Scientist: The target is an OmpA-like domain-containing protein from Pseudomonadota, possibly just one domain of it: MPGTRVDATGCELGREIELPLVNFVTDSDELLPAAAATLDAAVETLRMKPDLAIEVAGHTDSQGLEAYNQKLSQRRAETVRRYLIANGATNNLTVRGYGESEPVADNATAAGRAQNRRVVLRVVSP

The starting design is an 83-residue minibinder: SEDEKLDALVYLIDKRLGEAYEYFKEQGLDVEFSEIQDFVQEDQFKIIEELLKKNLSSEEIEKEVYERFQVLFKKFAEEKKNQ

What does the site look like?

Colleague: The target presents a helical face of Ala67, Tyr68, Lys71, Leu72, Arg75 and Arg76, and another helical patch at Ala110, Arg113 and Ala114. Loops supply Asn23 to Thr26, Asp61, Gln63 to Leu65, and Arg117. The binder meets them with its first two helices. All structures and binding effects here are computed, not measured.

Scientist: Call the best design so far the reference, beginning with this one. In its first helix, Tyr11 rests against target Arg75 and Ile13 against target Tyr68. In its second, Asp38 forms salt bridges with target Arg113 and Arg117, though close to the target's like-charged Asp61. Does Y11R/I13M/D38S make a better or worse binder?

Colleague: A far worse one, by prediction, with no reliable placement on the target. Arg11 would face another positive charge, and serine cannot form salt bridges, but the swaps cannot be blamed separately.

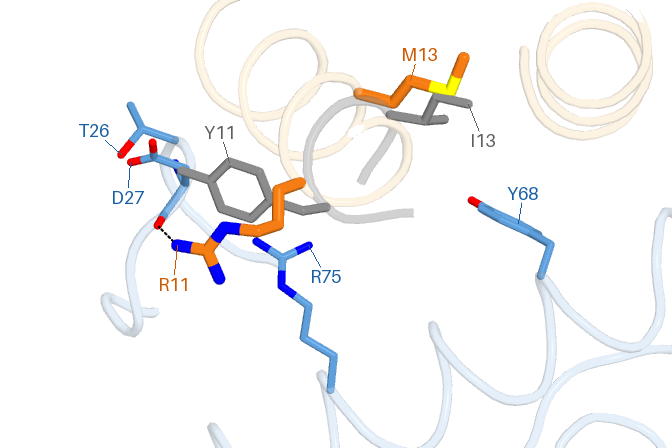
Y11R and I13M near target Thr26, Asp27, Tyr68 and Arg75, with old side chains gray, new ones orange and target residues blue. These views use one predicted model apiece and draw its polar contacts as dashes; the description keeps to bonds found in a majority of the models.

Scientist: Besides Tyr11 on target Arg75, the binder has Ser34 grazing target Ala114 and Arg117, and Ile48 against target Tyr68. Does Y11W/S34M/I48Y render it less effective?

Colleague: Yes, it is predicted to be less effective, and its position becomes uncertain. Every swap adds bulk, so crowding is plausible, though I cannot say where.

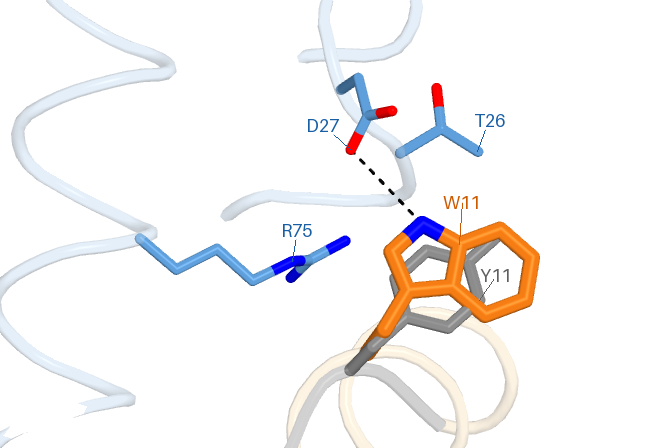
Y11W beside target Thr26, Asp27 and Arg75.

Scientist: Binder Asp7 lies against target Lys71 in a salt bridge. Binder Gln41 hydrogen-bonds to target Asp61 and touches Gln63. With Tyr11 changing too, does D7P/Y11R/Q41R lose affinity?

Colleague: Yes, much of the predicted affinity goes, and no dependable complex emerges. Proline removes the acid and tends to disrupt helices, while the new arginines approach an arginine-rich surface. Any of these could contribute.

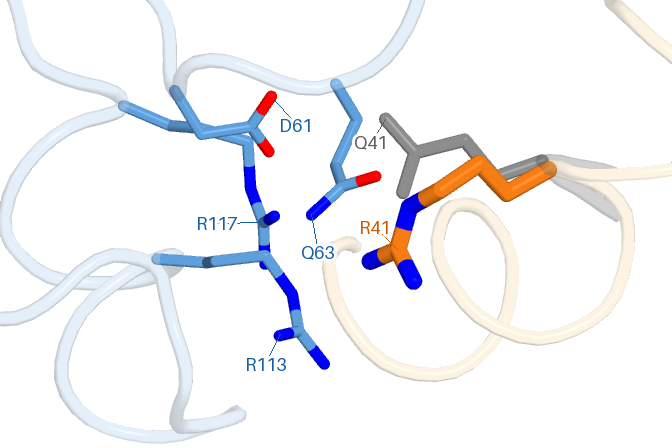
Q41R overlaid on the reference, with target Asp61, Gln63, Arg113 and Arg117.

Scientist: Binder Lys15 brushes target Thr26 and Asp27, binder Gln37 leans on target Arg117, and Asp7 has its bridge to target Lys71. Tell me plainly whether D7E/K15F/Q37T helps or harms.

Colleague: It harms predicted binding badly and leaves the docking unresolved. Glutamate keeps the charge but changes its reach, and threonine is shorter than glutamine and less suited to helices. The phenylalanine could matter as well.

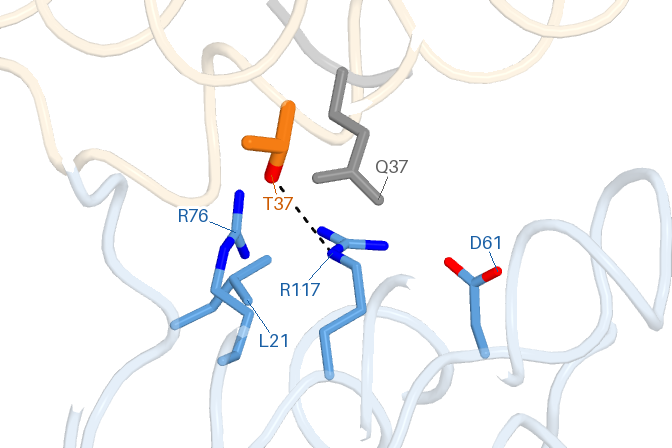
Q37T among target Leu21, Asp61, Arg76 and Arg117.

Scientist: Suppose the reference acquires only Y11K, replacing the ring that lies on target Arg75. Which way would binding move?

Colleague: Sharply downward, most likely, with no trustworthy binding arrangement. This isolates binder position 11. An aromatic ring can stack favorably against arginine, whereas lysine would repel it. The designs with arginine or tryptophan here also fall back, so tyrosine may suit in both chemistry and size, although those designs include other swaps.

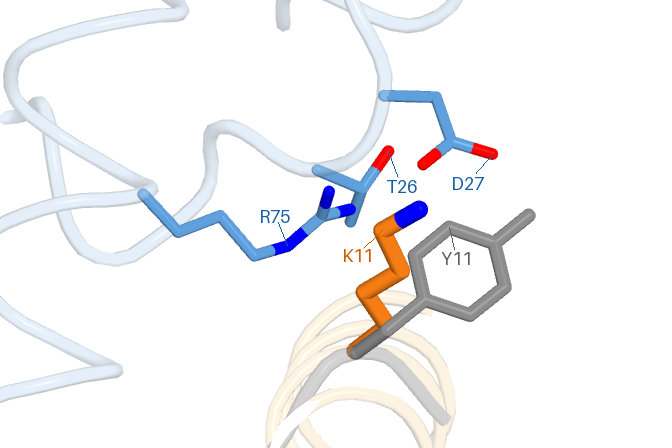
Y11K beside target Thr26, Asp27 and Arg75.

Scientist: Ser1, at the binder's tip, has no lasting contact with the target. Does S1G tend to improve or spoil binding?

Colleague: It seems to do neither in the predictions. Gly1 stays clear of the target too, which probably explains it. The reference keeps its serine.

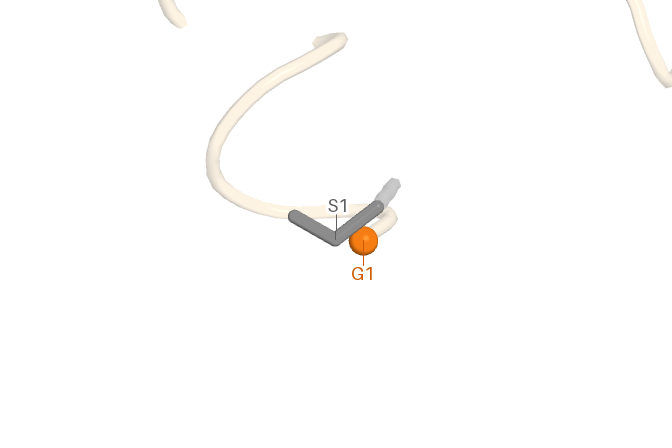
S1G, with no target residue near enough to draw.

Scientist: Leu6, in the binder's first helix, nestles against target Ala67, Tyr68 and Lys71. Is the binder better or worse with L6W?

Colleague: Much worse in the model, which cannot settle on how it sits. Tryptophan's broad, rigid rings probably fit poorly where leucine tucks against the target helix.

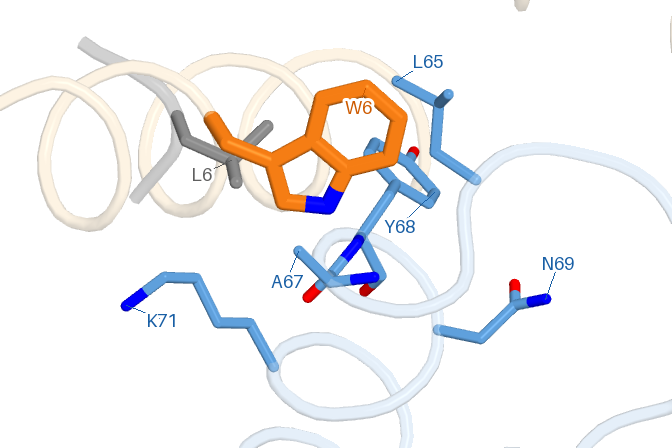
L6W overlaid on the reference, with target Leu65, Ala67, Tyr68 and Lys71.

Scientist: Binder Val10 sits among target Tyr68, Lys71 and Leu72, and binder Ile13 adjoins that tyrosine. Binder Gln27 makes no regular contact. Does V10D/I13Q/Q27N make binding less effective?

Colleague: Yes, far less by prediction, and no convincing complex forms. I suspect the cost lies in putting charged and polar groups against the greasy surfaces of target Tyr68 and Leu72, though no swap is isolated.

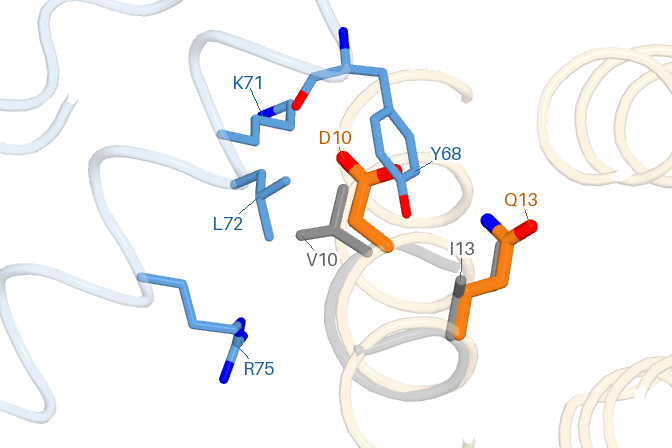
V10D and I13Q overlaid on the reference, with target Tyr68, Lys71, Leu72 and Arg75.

Scientist: Back to binder Gln41, with its hydrogen bond to target Asp61 and contact with Gln63. Does the Q41A variant lose affinity?

Colleague: No, it gains predicted affinity and becomes the reference. Ala41 gives up the hydrogen bond and only skims target Gln63. Binder Phe45 now reaches target Tyr68, while binder Asp14 loses touch with target Leu72. A small, helix-friendly residue may let the second helix settle more comfortably, which also fits the setback in the design with arginine here.

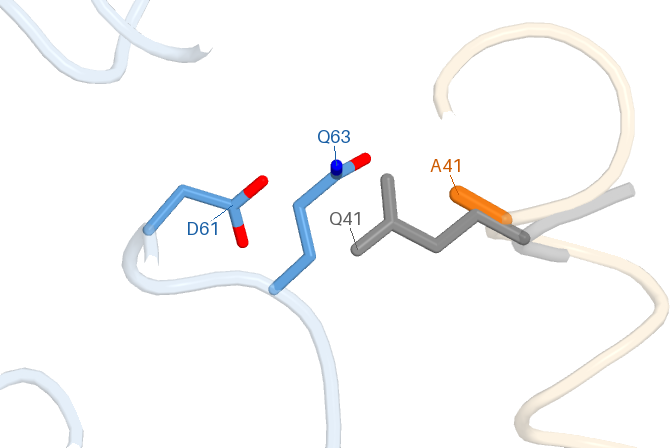
Q41A next to target Asp61 and Gln63.

Scientist: So binder Phe45 now covers target Gln63, Gly64 and Tyr68. Plainly, does F45K help or harm?

Colleague: It helps, according to the prediction, and joins Q41A in the reference. Lys45 lies along target Gly64 and Leu65. Elsewhere, binder Asp38 gains a hydrogen bond to target Gln63, Ala41 sits more snugly on that glutamine, and Ile48 reaches target Leu65. No salt bridge appears for the lysine, so its flexible chain may simply follow this loop better than a ring does.

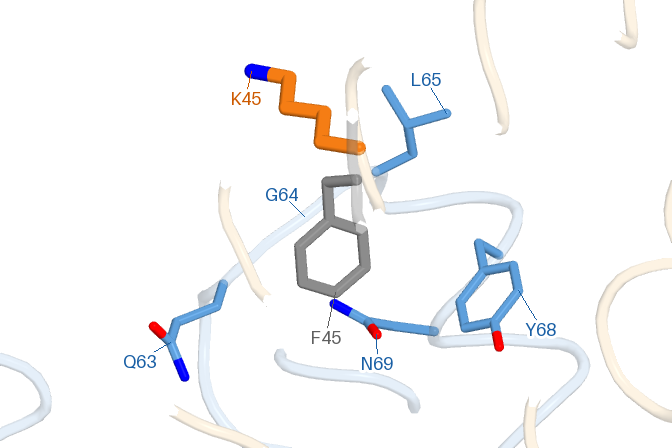
F45K with target Gln63, Gly64, Leu65 and Tyr68.

Scientist: Binder Leu9 grazes target Tyr68, Val10 occupies its spot by target Tyr68, Lys71 and Leu72, and Glu22 has no consistent partner. If the reference acquires L9I/V10R/E22Q, where does binding go?

Colleague: Steeply down, the model suggests, with no secure docking. Arg10 is my suspect, being long and positive beside target Lys71. Designs with either charge there fare badly, which hints at a need for a compact nonpolar residue, although both carry other swaps.

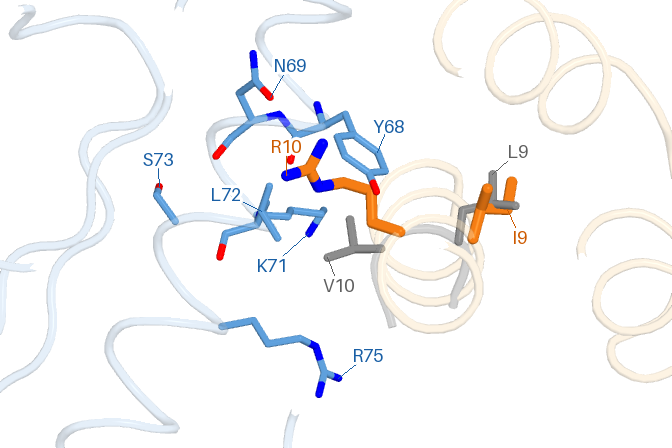
V10R and L9I overlaid on the reference, with target Tyr68, Lys71, Leu72 and Arg75.

Scientist: Binder Ile48 now contacts both target Leu65 and Tyr68. Does I48K tend to improve or spoil binding?

Colleague: It spoils predicted binding severely, and the binder's placement becomes doubtful. Lysine probably brings charge into a hydrophobic contact. The design with tyrosine here also suffers, so isoleucine's shape may count too.

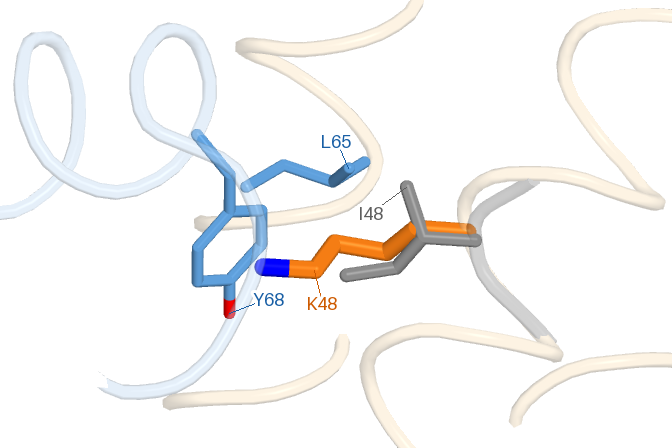
I48K overlaid on the reference, beside target Leu65 and Tyr68.

Scientist: In the current reference, binder Glu19 brushes target Val25, and Ser34 lightly touches target Asn23 and Arg117. Ala77, in the binder's third helix, makes no stable contact. Does E19K/S34N/A77V give a better or worse binder?

Colleague: A better one in the predictions, so all three swaps enter the reference. Asn34 rests on target Ala114 and hydrogen-bonds to Arg117, while binder Gln37 shifts its hydrogen bond from target Arg117 to Arg76. Binder Asp14 regains target Leu72. Lys19 just grazes target Thr26, and Val77 stays out of contact. Asn34 offers the clearest explanation, but this design cannot assign the credit.

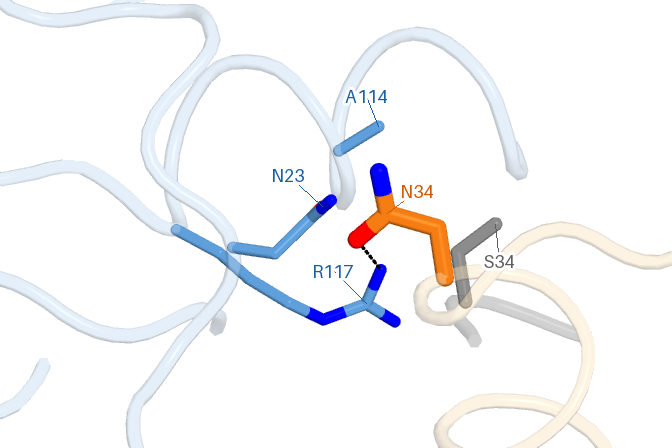
S34N near target Asn23, Ala114 and Arg117.

Scientist: Take that Asn34, touching target Ala114 and bonded to Arg117. Does N34I render the binder less effective?

Colleague: Yes, less effective by prediction. Ile34 touches both target residues, but its side chain cannot hydrogen-bond, and binder Gln37 loses its bond to target Arg76. This position seems to prefer a polar group, consistent with the earlier design containing methionine.

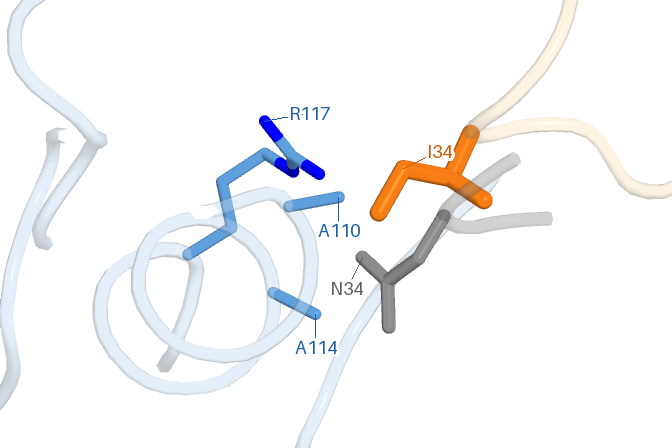
N34I with target Ala110, Ala114 and Arg117.

Scientist: Glu32 sits in a binder loop without persistent target contact. Does the E32Y variant lose affinity?

Colleague: Yes, predicted affinity drops. Tyr32 finds no partner either, and the bond between binder Gln37 and target Arg76 disappears again. The effect may be indirect, since the local contacts do not explain it.

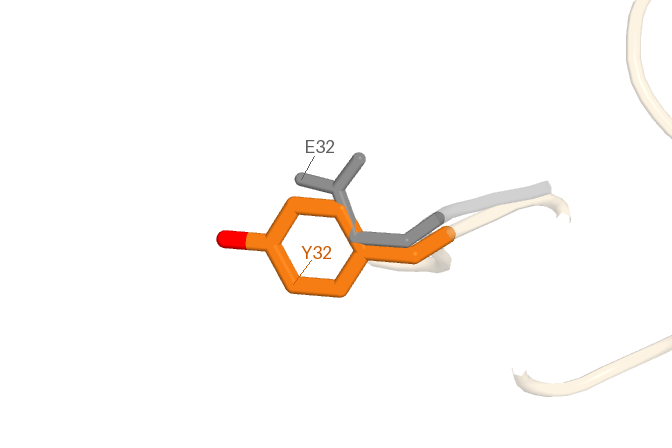
E32Y, with no target residue within drawing range.

Scientist: Binder Leu6 meets target Ala67, Tyr68 and Lys71, Ile13 meets target Tyr68, and Lys19 skims target Thr26. Tell me whether L6Y/I13V/K19Q helps or harms.

Colleague: It does great harm to predicted binding. Tyr6 keeps leucine's partners, but the shorter Val13 hardly reaches target Tyr68, Gln19 only brushes target Val25, and binder Asp14 loses target Leu72. The first helix may sit less well, through added bulk, lost packing or both.

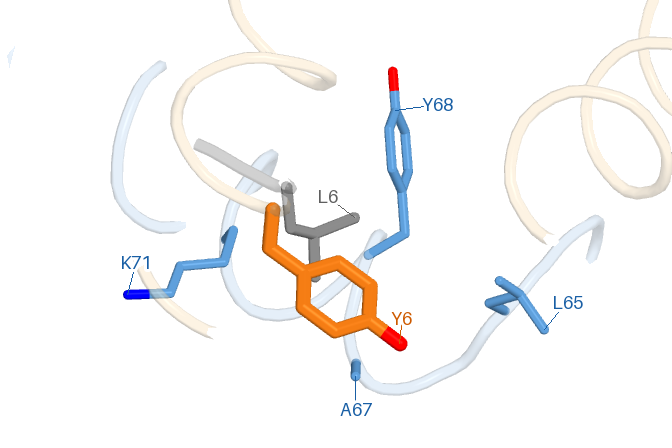
L6Y with target Leu65, Ala67, Tyr68 and Lys71.

Scientist: Imagine the reference takes L6F alone, at that same contact with target Ala67, Tyr68 and Lys71. Which way does binding move?

Colleague: Far downward, by prediction. Phe6 keeps those partners and adds target Leu65, so the contacts do not explain the loss. Every design with an aromatic here does badly, suggesting that leucine's shape matters more than extra surface.

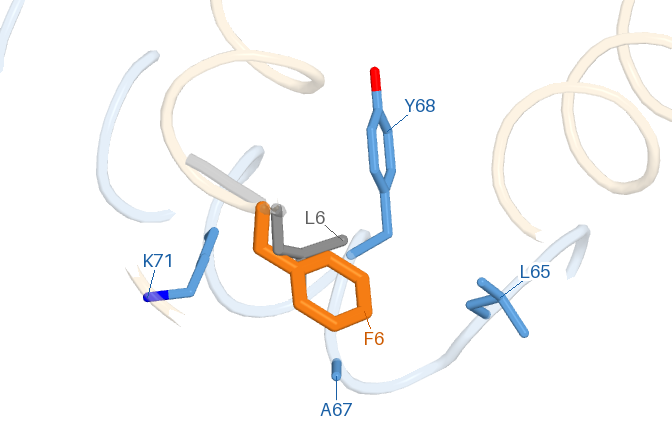
L6F with target Leu65, Ala67, Tyr68 and Lys71.

Scientist: Which design comes out best overall?

Colleague: The one carrying E19K/S34N/Q41A/F45K/A77V, predicted to bind far better than the start and with a confidently modelled interface: SEDEKLDALVYLIDKRLGKAYEYFKEQGLDVEFNEIQDFVAEDQKKIIEELLKKNLSSEEIEKEVYERFQVLFKKFVEEKKNQ

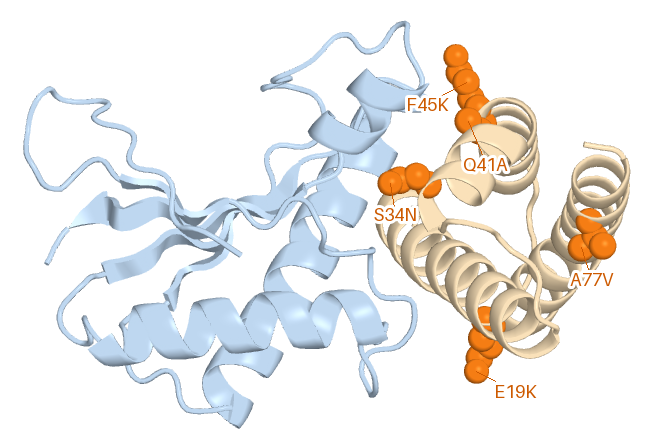
The final complex, with the target pale blue, the binder pale orange and side chains that differ from the start as orange spheres.

Scientist: What does this target want from a binder?

Colleague: The predictions favor aliphatic side chains around target Tyr68, supplied by binder Leu6, Val10, Ile13 and Ile48, with binder Tyr11 against target Arg75. Acids complement the positive surface: binder Asp3 and Asp7 pair with target Lys71, Asp14 with Arg76, and Asp38 with Arg113 and Arg117. The best design also has hydrogen bonds from binder Asn34 to target Arg117 and from binder Gln37 to target Arg76. Along the target's Gln63 to Leu65 loop, a small Ala41 and a flexible Lys45 are favored.

They argue against aromatics at binder position 6, positive charge at 11 or 48, and a greasy residue at 34. Less certainly, they disfavor charge at 10. Even loop Glu32, which makes no steady contact, seems worth keeping.